Side-chain swaps in a minibinder against MraZ

The target is the transcriptional regulator MraZ.

Target sequence: MYNRVKESGRKWEMKFFGTYYHNLDAKGRLVVPARFREMLKDLKTLYILQGFEGAISIYPPTAYEAELSFLQAQNFKNAEARAYVRTIYASIEELEVDAAGRITLPVRVLRKYDIGSKVIVIGVGDHLEIWDEERYLSYEEKARKNLEGLAAKLQVKDHE

Starting minibinder, 64 residues: NEAEIRKLRDQIAFVRGGVAESAEELRRAIANGESQFTVNRDRQILIEFREHLARLQRELAAAQ

Predicted starting complex, target first:
Amino acid sequence: MYNRVKESGRKWEMKFFGTYYHNLDAKGRLVVPARFREMLKDLKTLYILQGFEGAISIYPPTAYEAELSFLQAQNFKNAEARAYVRTIYASIEELEVDAAGRITLPVRVLRKYDIGSKVIVIGVGDHLEIWDEERYLSYEEKARKNLEGLAAKLQVKDHE
Amino acid sequence: NEAEIRKLRDQIAFVRGGVAESAEELRRAIANGESQFTVNRDRQILIEFREHLARLQRELAAAQ
């Protein structure tokens, strides 16, 4: 399904959504949720990028290239833009998807983002996020209870 | 607090499993005569697991 959209579409080649609870095995492996595994099964490489709120982002190649284009377009003379761009580039790691549809989070990633064995995988449009379970549940509860407040900020910003 | 201590203990148990599996993989790579690249990678993974375990153990000690 996603391959046909990838060949003809431009702005939404892969759609990842939903929330999935998983445990990492002792080596930091997880089986990608079955829904996402079908979208990723022909891909050999994914990319880890630092996310927000302590999450990590997992990008398929097309979404990764789009993110690189966004980063390359930033004004490197602006100190805050430069700090952001450097931080993201420094966080990039390649992941391989094995024959069983598993990915392995390197131990340095688990340490850096303080990720335990219980994780949440969420789809966020063109990529995935992986969260420590406890951190996600705390964050999501606050966001869900303030959903109308968050939405109002989007409409105010979109005013013209 | 009690929640932080429980989380640290769970993380320590998890990372101890990673140390044990990484050590076995390194031992197997050496015994099988695998490439120097593979042996070095497996050694680095074991070192990283051990460093993470040591950090968690220090944090647990400080929380108690």
């Amino acid at each position: 399904m996603y391959n046909r959209v990838k060949e003809s579409g431009r702005k939404w080649e892969m759609k990842f959504f939903g929330t999935y609870y998983h445990n990492l095995d002792a080596k930091g492996r997880l089986v990608v949720p079955a829904r996402f595994r079908e979208m990723l099964k022909d891909l050999k490489t994914l990319y880890i990028l630092q996310g927000f709120e302590g999450a990590i982002s997992i990008y398929p190649p097309t979404a990764y290239e789009a993110e690189l284009s966004f980063l390359q377009a930033q004004n490197f003379k602006n100190a805050e833009a430069r700090a952001y761009v450097r931080t993201i580039y420094a966080s990039i790691e390649e992941l391989e998807v094995d024959a069983a549809g598993r990915i392995t989070l390197p131990v340095r990633v688990l340490r850096k983002y303080d990720i335990g064995s219980k994780v949440i995988v969420i789809g966020v449009g063109d990529h995935l996020e992986i969260w420590d379970e406890e951190r996600y549940l705390s964050y999501e509860e606050k966001a869900r209870k303030n959903l109308e407040g968050l939405a109002a900020k989007l409409q105010v910003k979109d005013h013209e | 607090n009690e929640a932080e201590i429980r989380k640290l203990r769970d993380q320590i148990a998890f990372v101890r499993g990673g140390v044990a599996e990484s050590a076995e993989e390194l031992r197997r790579a050496i015994a099988n005569g695998e490439s120097q690249f593979t042996v070095n990678r497996d050694r680095q993974i074991l070192i990283e697991f051990r460093e993470h375990l040591a950090r968690l153990q220090r944090e647990l000690a400080a929380a108690q």

All structures and binding effects described here are predicted by computation, and none was measured in a lab.

Step 1 is Phe49→Met, in the binder's second helix, and predicted affinity falls. In the starting design, the phenylalanine ring rests against the target's Lys27, in a loop, and Val107, in a helix. With methionine the calculation cannot place the binder reliably, so there are no new contacts to compare. A flexible chain may be a poor substitute for a rigid ring spanning those two residues. The starting design remains the current lead.

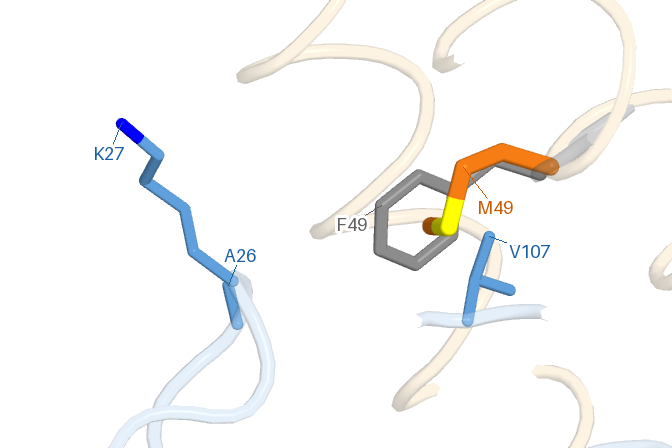
Phe49→Met overlaid on the earlier design's pose, with the old side chain in gray, the new one in orange and target Ala26, Lys27 and Val107 in blue. Here and below, any dashes link polar atoms that lie close in one sampled model; the text goes by what most predictions agree on, which may be fewer bonds.

Step 2, Glu59→Arg, is strongly favored by the calculation. The glutamate, near the end of the second helix, has no lasting contact with the target, whereas the arginine forms a salt bridge with target Asp114. The binder's Arg55 gives up its own bridge to that aspartate. The likely benefit is that a long, positive side chain now faces an acidic loop residue that would tend to repel glutamate. This variant becomes the current lead.

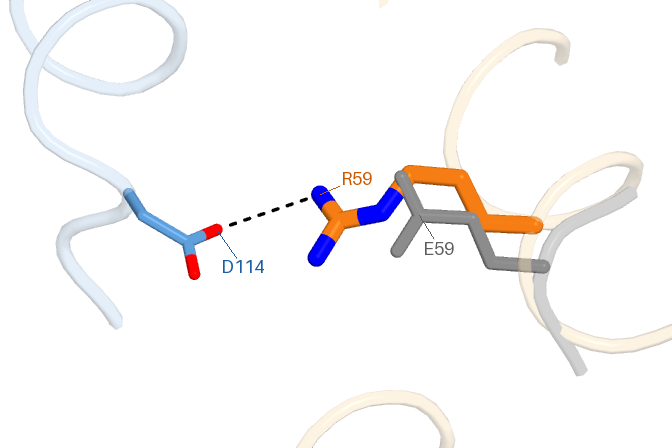
Glu59→Arg, shown with target Asp114.

Step 3 combines Phe14→Gln/Phe49→Trp, and predicted affinity is much lower. Phe14, in the binder's first helix, lies against target Leu24, Leu110, Gly116 and Ser117. Glutamine keeps only Ser117, touching it and hydrogen bonding to its backbone. Trp49 retains the contacts with target Lys27 and Val107, and salt bridges appear from binder Lys7 to target Glu134 and from binder Glu51 to target Arg111. Losing the nonpolar cover over the leucines is a plausible cause, though the bulkier tryptophan could also contribute. Neither swap is kept.

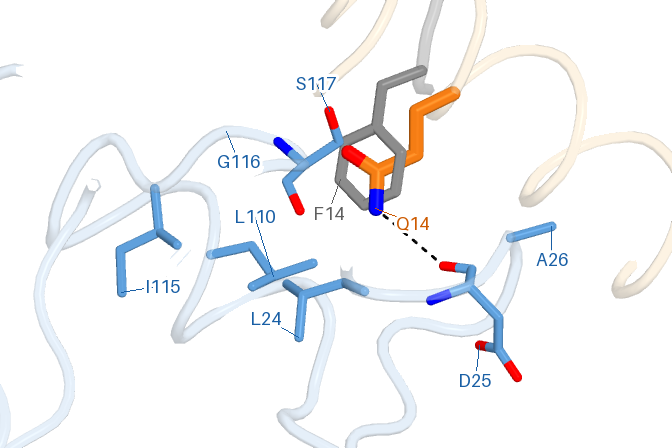
Phe14→Gln among target residues including Leu24, Leu110, Gly116 and Ser117.

In step 4, Glu25→Asp/Arg55→Asp, predicted affinity rises. The shorter acid at binder position 25 keeps the salt bridge to target Lys27 but no longer lies along that side chain. At position 55, the old arginine presses against target Arg111, putting like charges together, while the aspartate only grazes it. Binder Glu48 also gains a salt bridge to target Arg108. Relief of charge repulsion is a reasonable reading, but the swaps are not tested separately. Both go into the current lead.

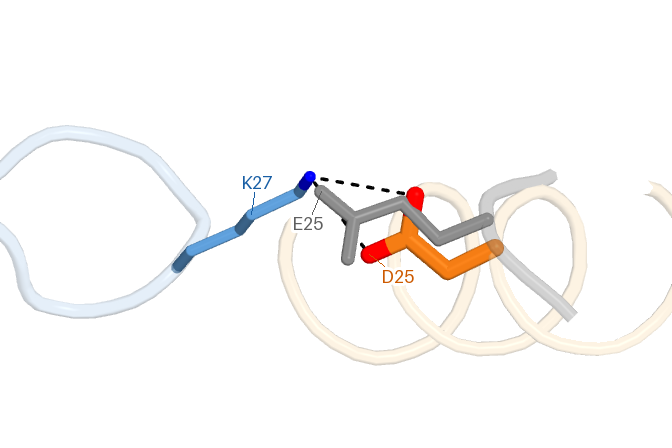
The binder's Glu25→Asp swap beside target Lys27.

Step 5 tries Phe49→Pro, with a strongly negative predicted effect. Proline still touches target Val107 but loses the ring's contact with Lys27. Nearby, binder His52 comes away from target Val107, and binder Glu48 settles against target Arg108. Proline offers less surface than phenylalanine and lacks the backbone NH that a helix uses for hydrogen bonding, so it probably costs both packing and local helix geometry. Phe49 stays.

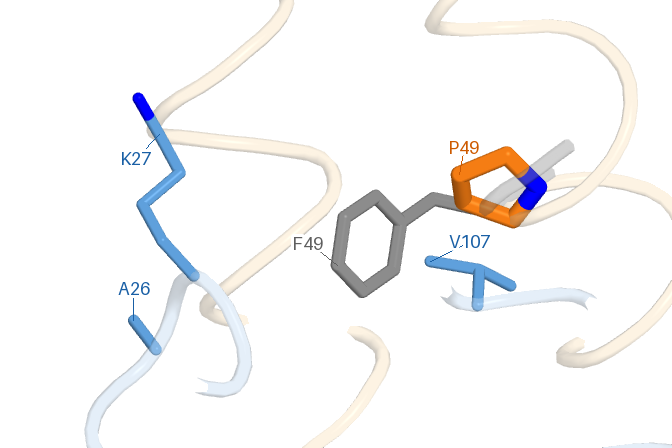
Phe49→Pro with target Ala26, Lys27 and Val107.

Step 6 makes Gly17→Phe/Phe49→Val, and predicted affinity falls sharply. In the current lead, Gly17 of the first helix just brushes target Ala26, while Phe49 spans target Lys27 and Val107. The variant has no dependable bound structure, so any explanation is tentative. Valine is short, branched at its beta carbon and a weak helix former, which could make it a poor replacement for the ring. The added bulk at position 17 cannot be judged separately, and the pair is dropped.

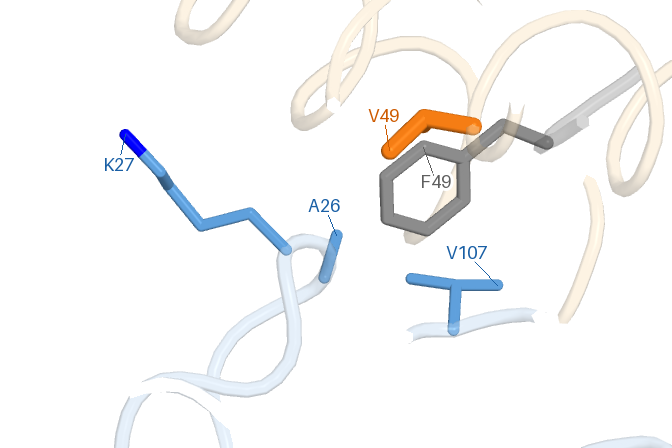
The Phe49→Val swap near target Ala26, Lys27 and Val107.

Step 7, Phe14→Asn/Asp25→Ser, is heavily disfavored by the calculation. Before the swaps, binder Phe14 contacts target Leu24, Ala26, Leu110, Gly116 and Ser117, and binder Asp25 pairs with target Lys27. Afterward, the binder's placement is too uncertain to read contacts from. On chemical grounds, a small amide is unlikely to cover the same nonpolar patch, and a neutral serine cannot form a salt bridge. Either loss could matter, and the current lead is unchanged.

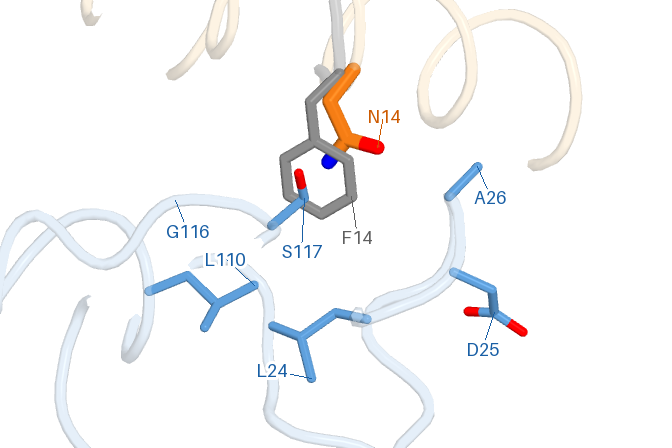
Phe14→Asn with surrounding target residues, including Leu24, Ala26, Leu110, Gly116 and Ser117.

For step 8, Gly17→Met/Phe49→Val, predicted affinity is far lower. Again no trustworthy pose emerges to show what becomes of the light touch on target Ala26 or the ring's contacts with target Lys27 and Val107. Steps 6 and 8 share Val49, which casts suspicion on it, but both also put a large residue in place of Gly17. These swaps are discarded too.

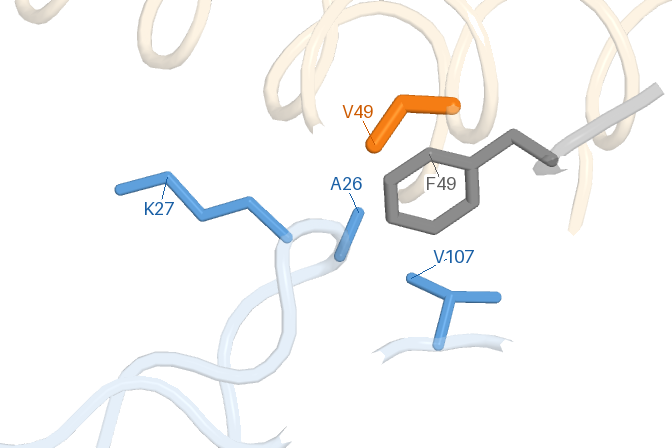
Phe49→Val, drawn with Ala26, Lys27 and Val107 of the target.

Step 9 is Gly17→Arg alone, and predicted affinity is essentially unchanged. Arginine, like glycine, makes only glancing contact with target Ala26. Position 17 therefore seems to sit at the rim of the interface, with room for a long side chain but little to gain from one. That points further toward Val49 as the trouble in steps 6 and 8, although arginine need not behave like phenylalanine or methionine. The current lead keeps its glycine.

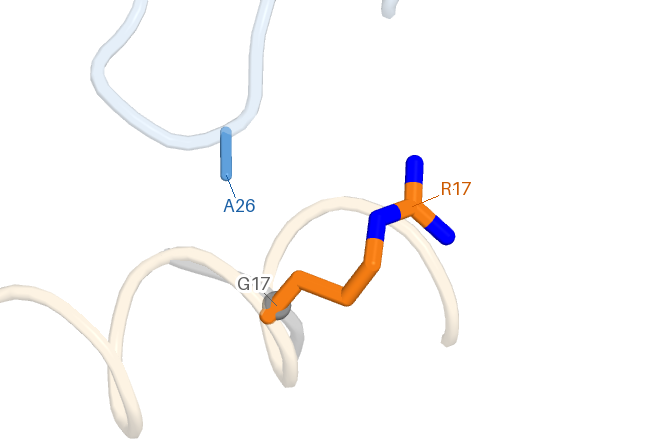
Gly17→Arg next to target Ala26.

Step 10 introduces Gln11→Arg/Phe14→Lys, and the predicted effect is negative. At position 11 in the first helix, a hydrogen bond to target Asp114 becomes a salt bridge, with an added contact to target Gly116. Lys14 hydrogen bonds to the backbone of target Leu24 and touches Ala26 and Ser117, but lacks the ring's packing against Leu24, Leu110 and Gly116. Elsewhere, binder Lys7 gains a bridge to target Glu134, binder Glu21 leaves target Ala26, and binder Glu48 shifts its packing from target Val107 to Arg108. The new polar contacts apparently do not repay the lost nonpolar ones, and neither swap carries forward.

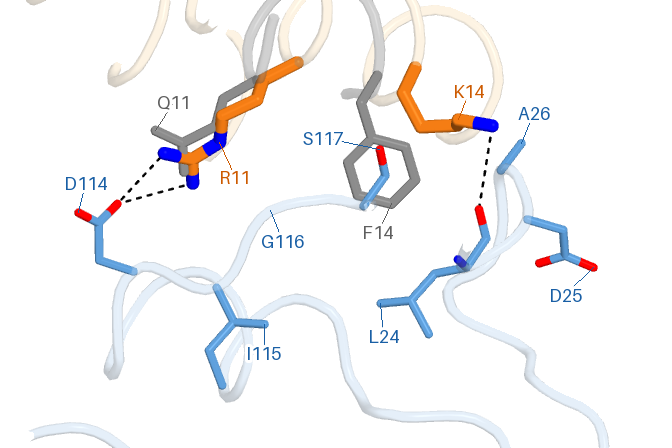
Gln11→Arg/Phe14→Lys with target residues including Leu24, Ala26, Asp114, Gly116 and Ser117.

With Lys7→Arg/Gly18→Asn in step 11, predicted affinity falls a long way. Both sites are in the first helix. Lys7 bridges to target Asp132, while arginine pairs with target Asp114, Asp132 and Glu134 and hydrogen bonds to the Asp114 backbone, but also comes close to the positive Arg135. Asn18 hydrogen bonds to the backbone of target Ala26, which glycine only skims. Binder Phe49 takes over target Leu110 from Phe14, binder Glu48 loses its bridge to target Arg108, and binder His52 loses target Val107. The new interactions may pull the binder out of a better overall fit, though the responsibility cannot be assigned to one swap. The current lead stands.

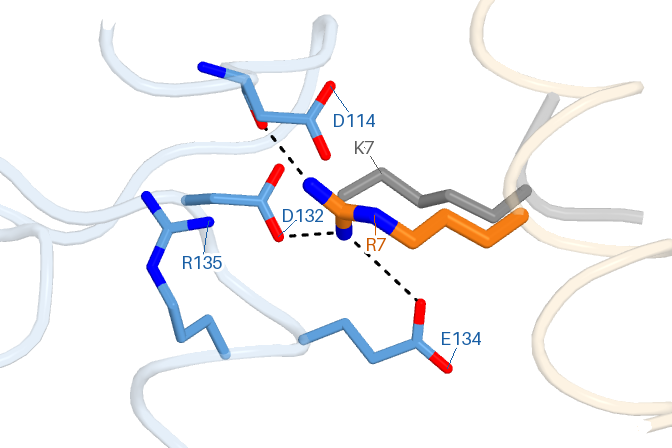
Lys7→Arg with target Asp114, Asp132, Glu134 and Arg135.

Step 12, Val39→Ile/Arg59→Glu, is disfavored by the calculation. Neither valine nor isoleucine at position 39 in the second helix makes a consistent target contact. Returning position 59 to glutamate removes the salt bridge to target Asp114, while a bridge appears between binder Arg6 and target Glu134. Since step 2 tests the opposite swap at 59 on its own, losing the arginine is the likelier cause. Val39 and Arg59 are retained.

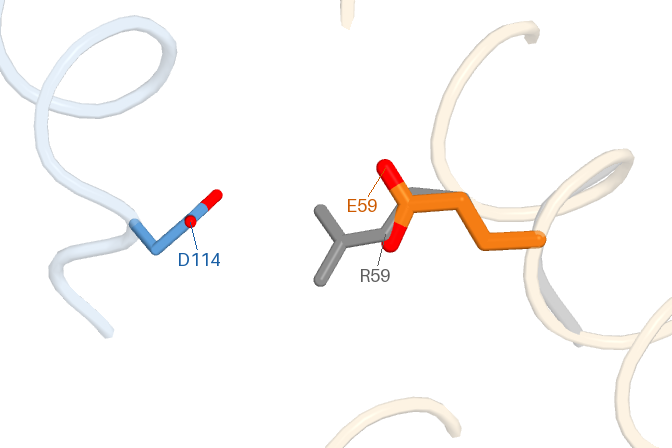
Arg59→Glu, shown with target Asp114.

Step 13 tests Arg58→Glu, and the predicted effect is about neutral. The arginine, in the second helix, sits near the like-charged target Arg111. Glutamate removes that pairing but forms no persistent contact of its own. Perhaps this position is exposed enough for water to screen the repulsion. Arg58 remains in the current lead.

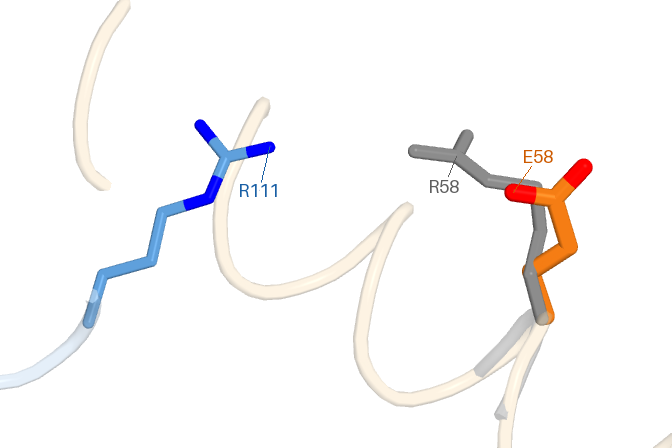
Arg58→Glu and the target's Arg111.

Step 14 brings Gln11→Leu/His52→Phe, and predicted affinity is higher. Leu11 rests against target Asp114 in place of the glutamine's hydrogen bond. Phe52 keeps the histidine's contacts with target Val107 and Arg111 and also reaches Leu110, and binder Asp55 now sits against target Arg111. A more hydrophobic ring plausibly suits this nonpolar face of the target helix, and leucine is a good helix former, but neither swap can be credited alone. Both join the current lead.

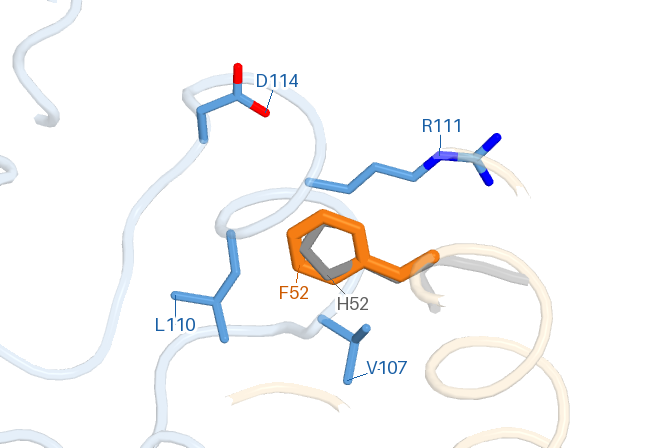
His52→Phe with target Val107, Leu110, Arg111 and Asp114.

In step 15, Lys7→Arg/Leu11→Val, predicted affinity falls steeply. Arg7 keeps the salt bridge to target Asp132 and adds a hydrogen bond to the backbone of Asp114, but again approaches target Arg135. Val11 contacts target Gly116 instead of Asp114, and binder Asp55 loses its packing against target Arg111. Both Arg7 variants share the nearby positive charge, which is suggestive, yet each carries a second swap, and here valine may also weaken the helix. Lys7 and Leu11 stay.

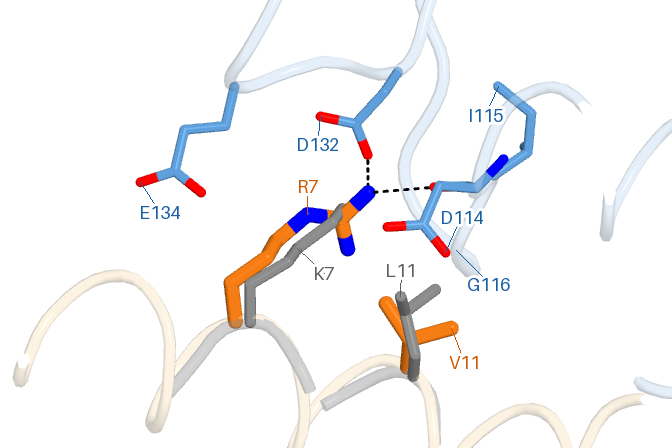
Lys7→Arg/Leu11→Val with target Asp114, Ile115, Gly116, Asp132 and Glu134.

Step 16 pairs Gly18→Ala/Arg58→Glu, and predicted affinity is lower. Gly18 lightly touches target Ala26 and Lys27, and alanine brushes only Ala26. Glu58 again removes the like charge near target Arg111 without finding a partner. Binder Phe49 trades target Lys27 for Leu110, and target Arg111 gains a bridge from binder Glu51 while losing its packing with binder Asp55. Because Arg58→Glu alone is neutral on the previous lead, the alanine is the likelier cause, perhaps because even a methyl group shifts how the helix meets the target loop. Neither swap is adopted.

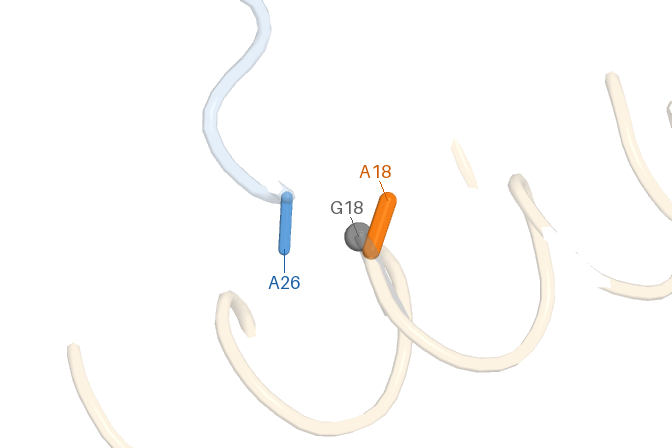
Gly18→Ala beside target Ala26.

The best design overall is the one from step 14. It carries Gln11→Leu/Glu25→Asp/His52→Phe/Arg55→Asp/Glu59→Arg, its predicted affinity is much higher than that of the starting design, and its interface is modelled with confidence.

Final sequence: NEAEIRKLRDLIAFVRGGVAESAEDLRRAIANGESQFTVNRDRQILIEFREFLADLQRRLAAAQ

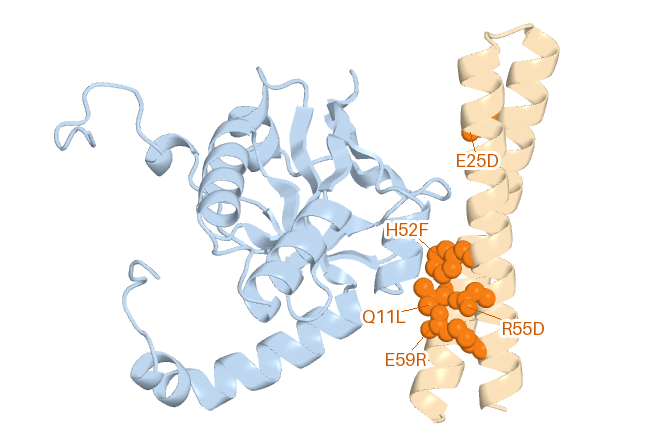
The whole final complex, with the target in pale blue, the binder in pale orange and the side chains that differ from the start as orange spheres.

For this site on MraZ, the predictions favor an aromatic center on the binder. Phe14 covers the target patch of Leu24, Leu110, Gly116 and Ser117, Phe49 spans target Lys27 and Val107, and Phe52 lies against target Val107, Leu110 and Arg111. Phe52 is favored together with Leu11, which rests on target Asp114. Around that center, the predictions favor complementary charges. The clearest case is binder Arg59 opposite target Asp114. The final model also pairs binder Arg6 and Lys7 with target Glu134 and Asp132, and binder Asp25 and Glu48 with target Lys27 and Arg108. Aspartate in place of arginine at binder position 55, facing target Arg111, is part of a favored pair of swaps.

The predictions argue against methionine or proline at binder position 49 and an acid at 59. Every variant with a polar residue at 14, valine or tryptophan at 49, arginine at 7 or a side chain at 18 is also disfavored, although those swaps always come with another. Arginine at 17 and glutamate at 58 make little predicted difference. Extra hydrogen bonds and salt bridges do not raise predicted affinity in any variant that gives up some of the central aromatic packing.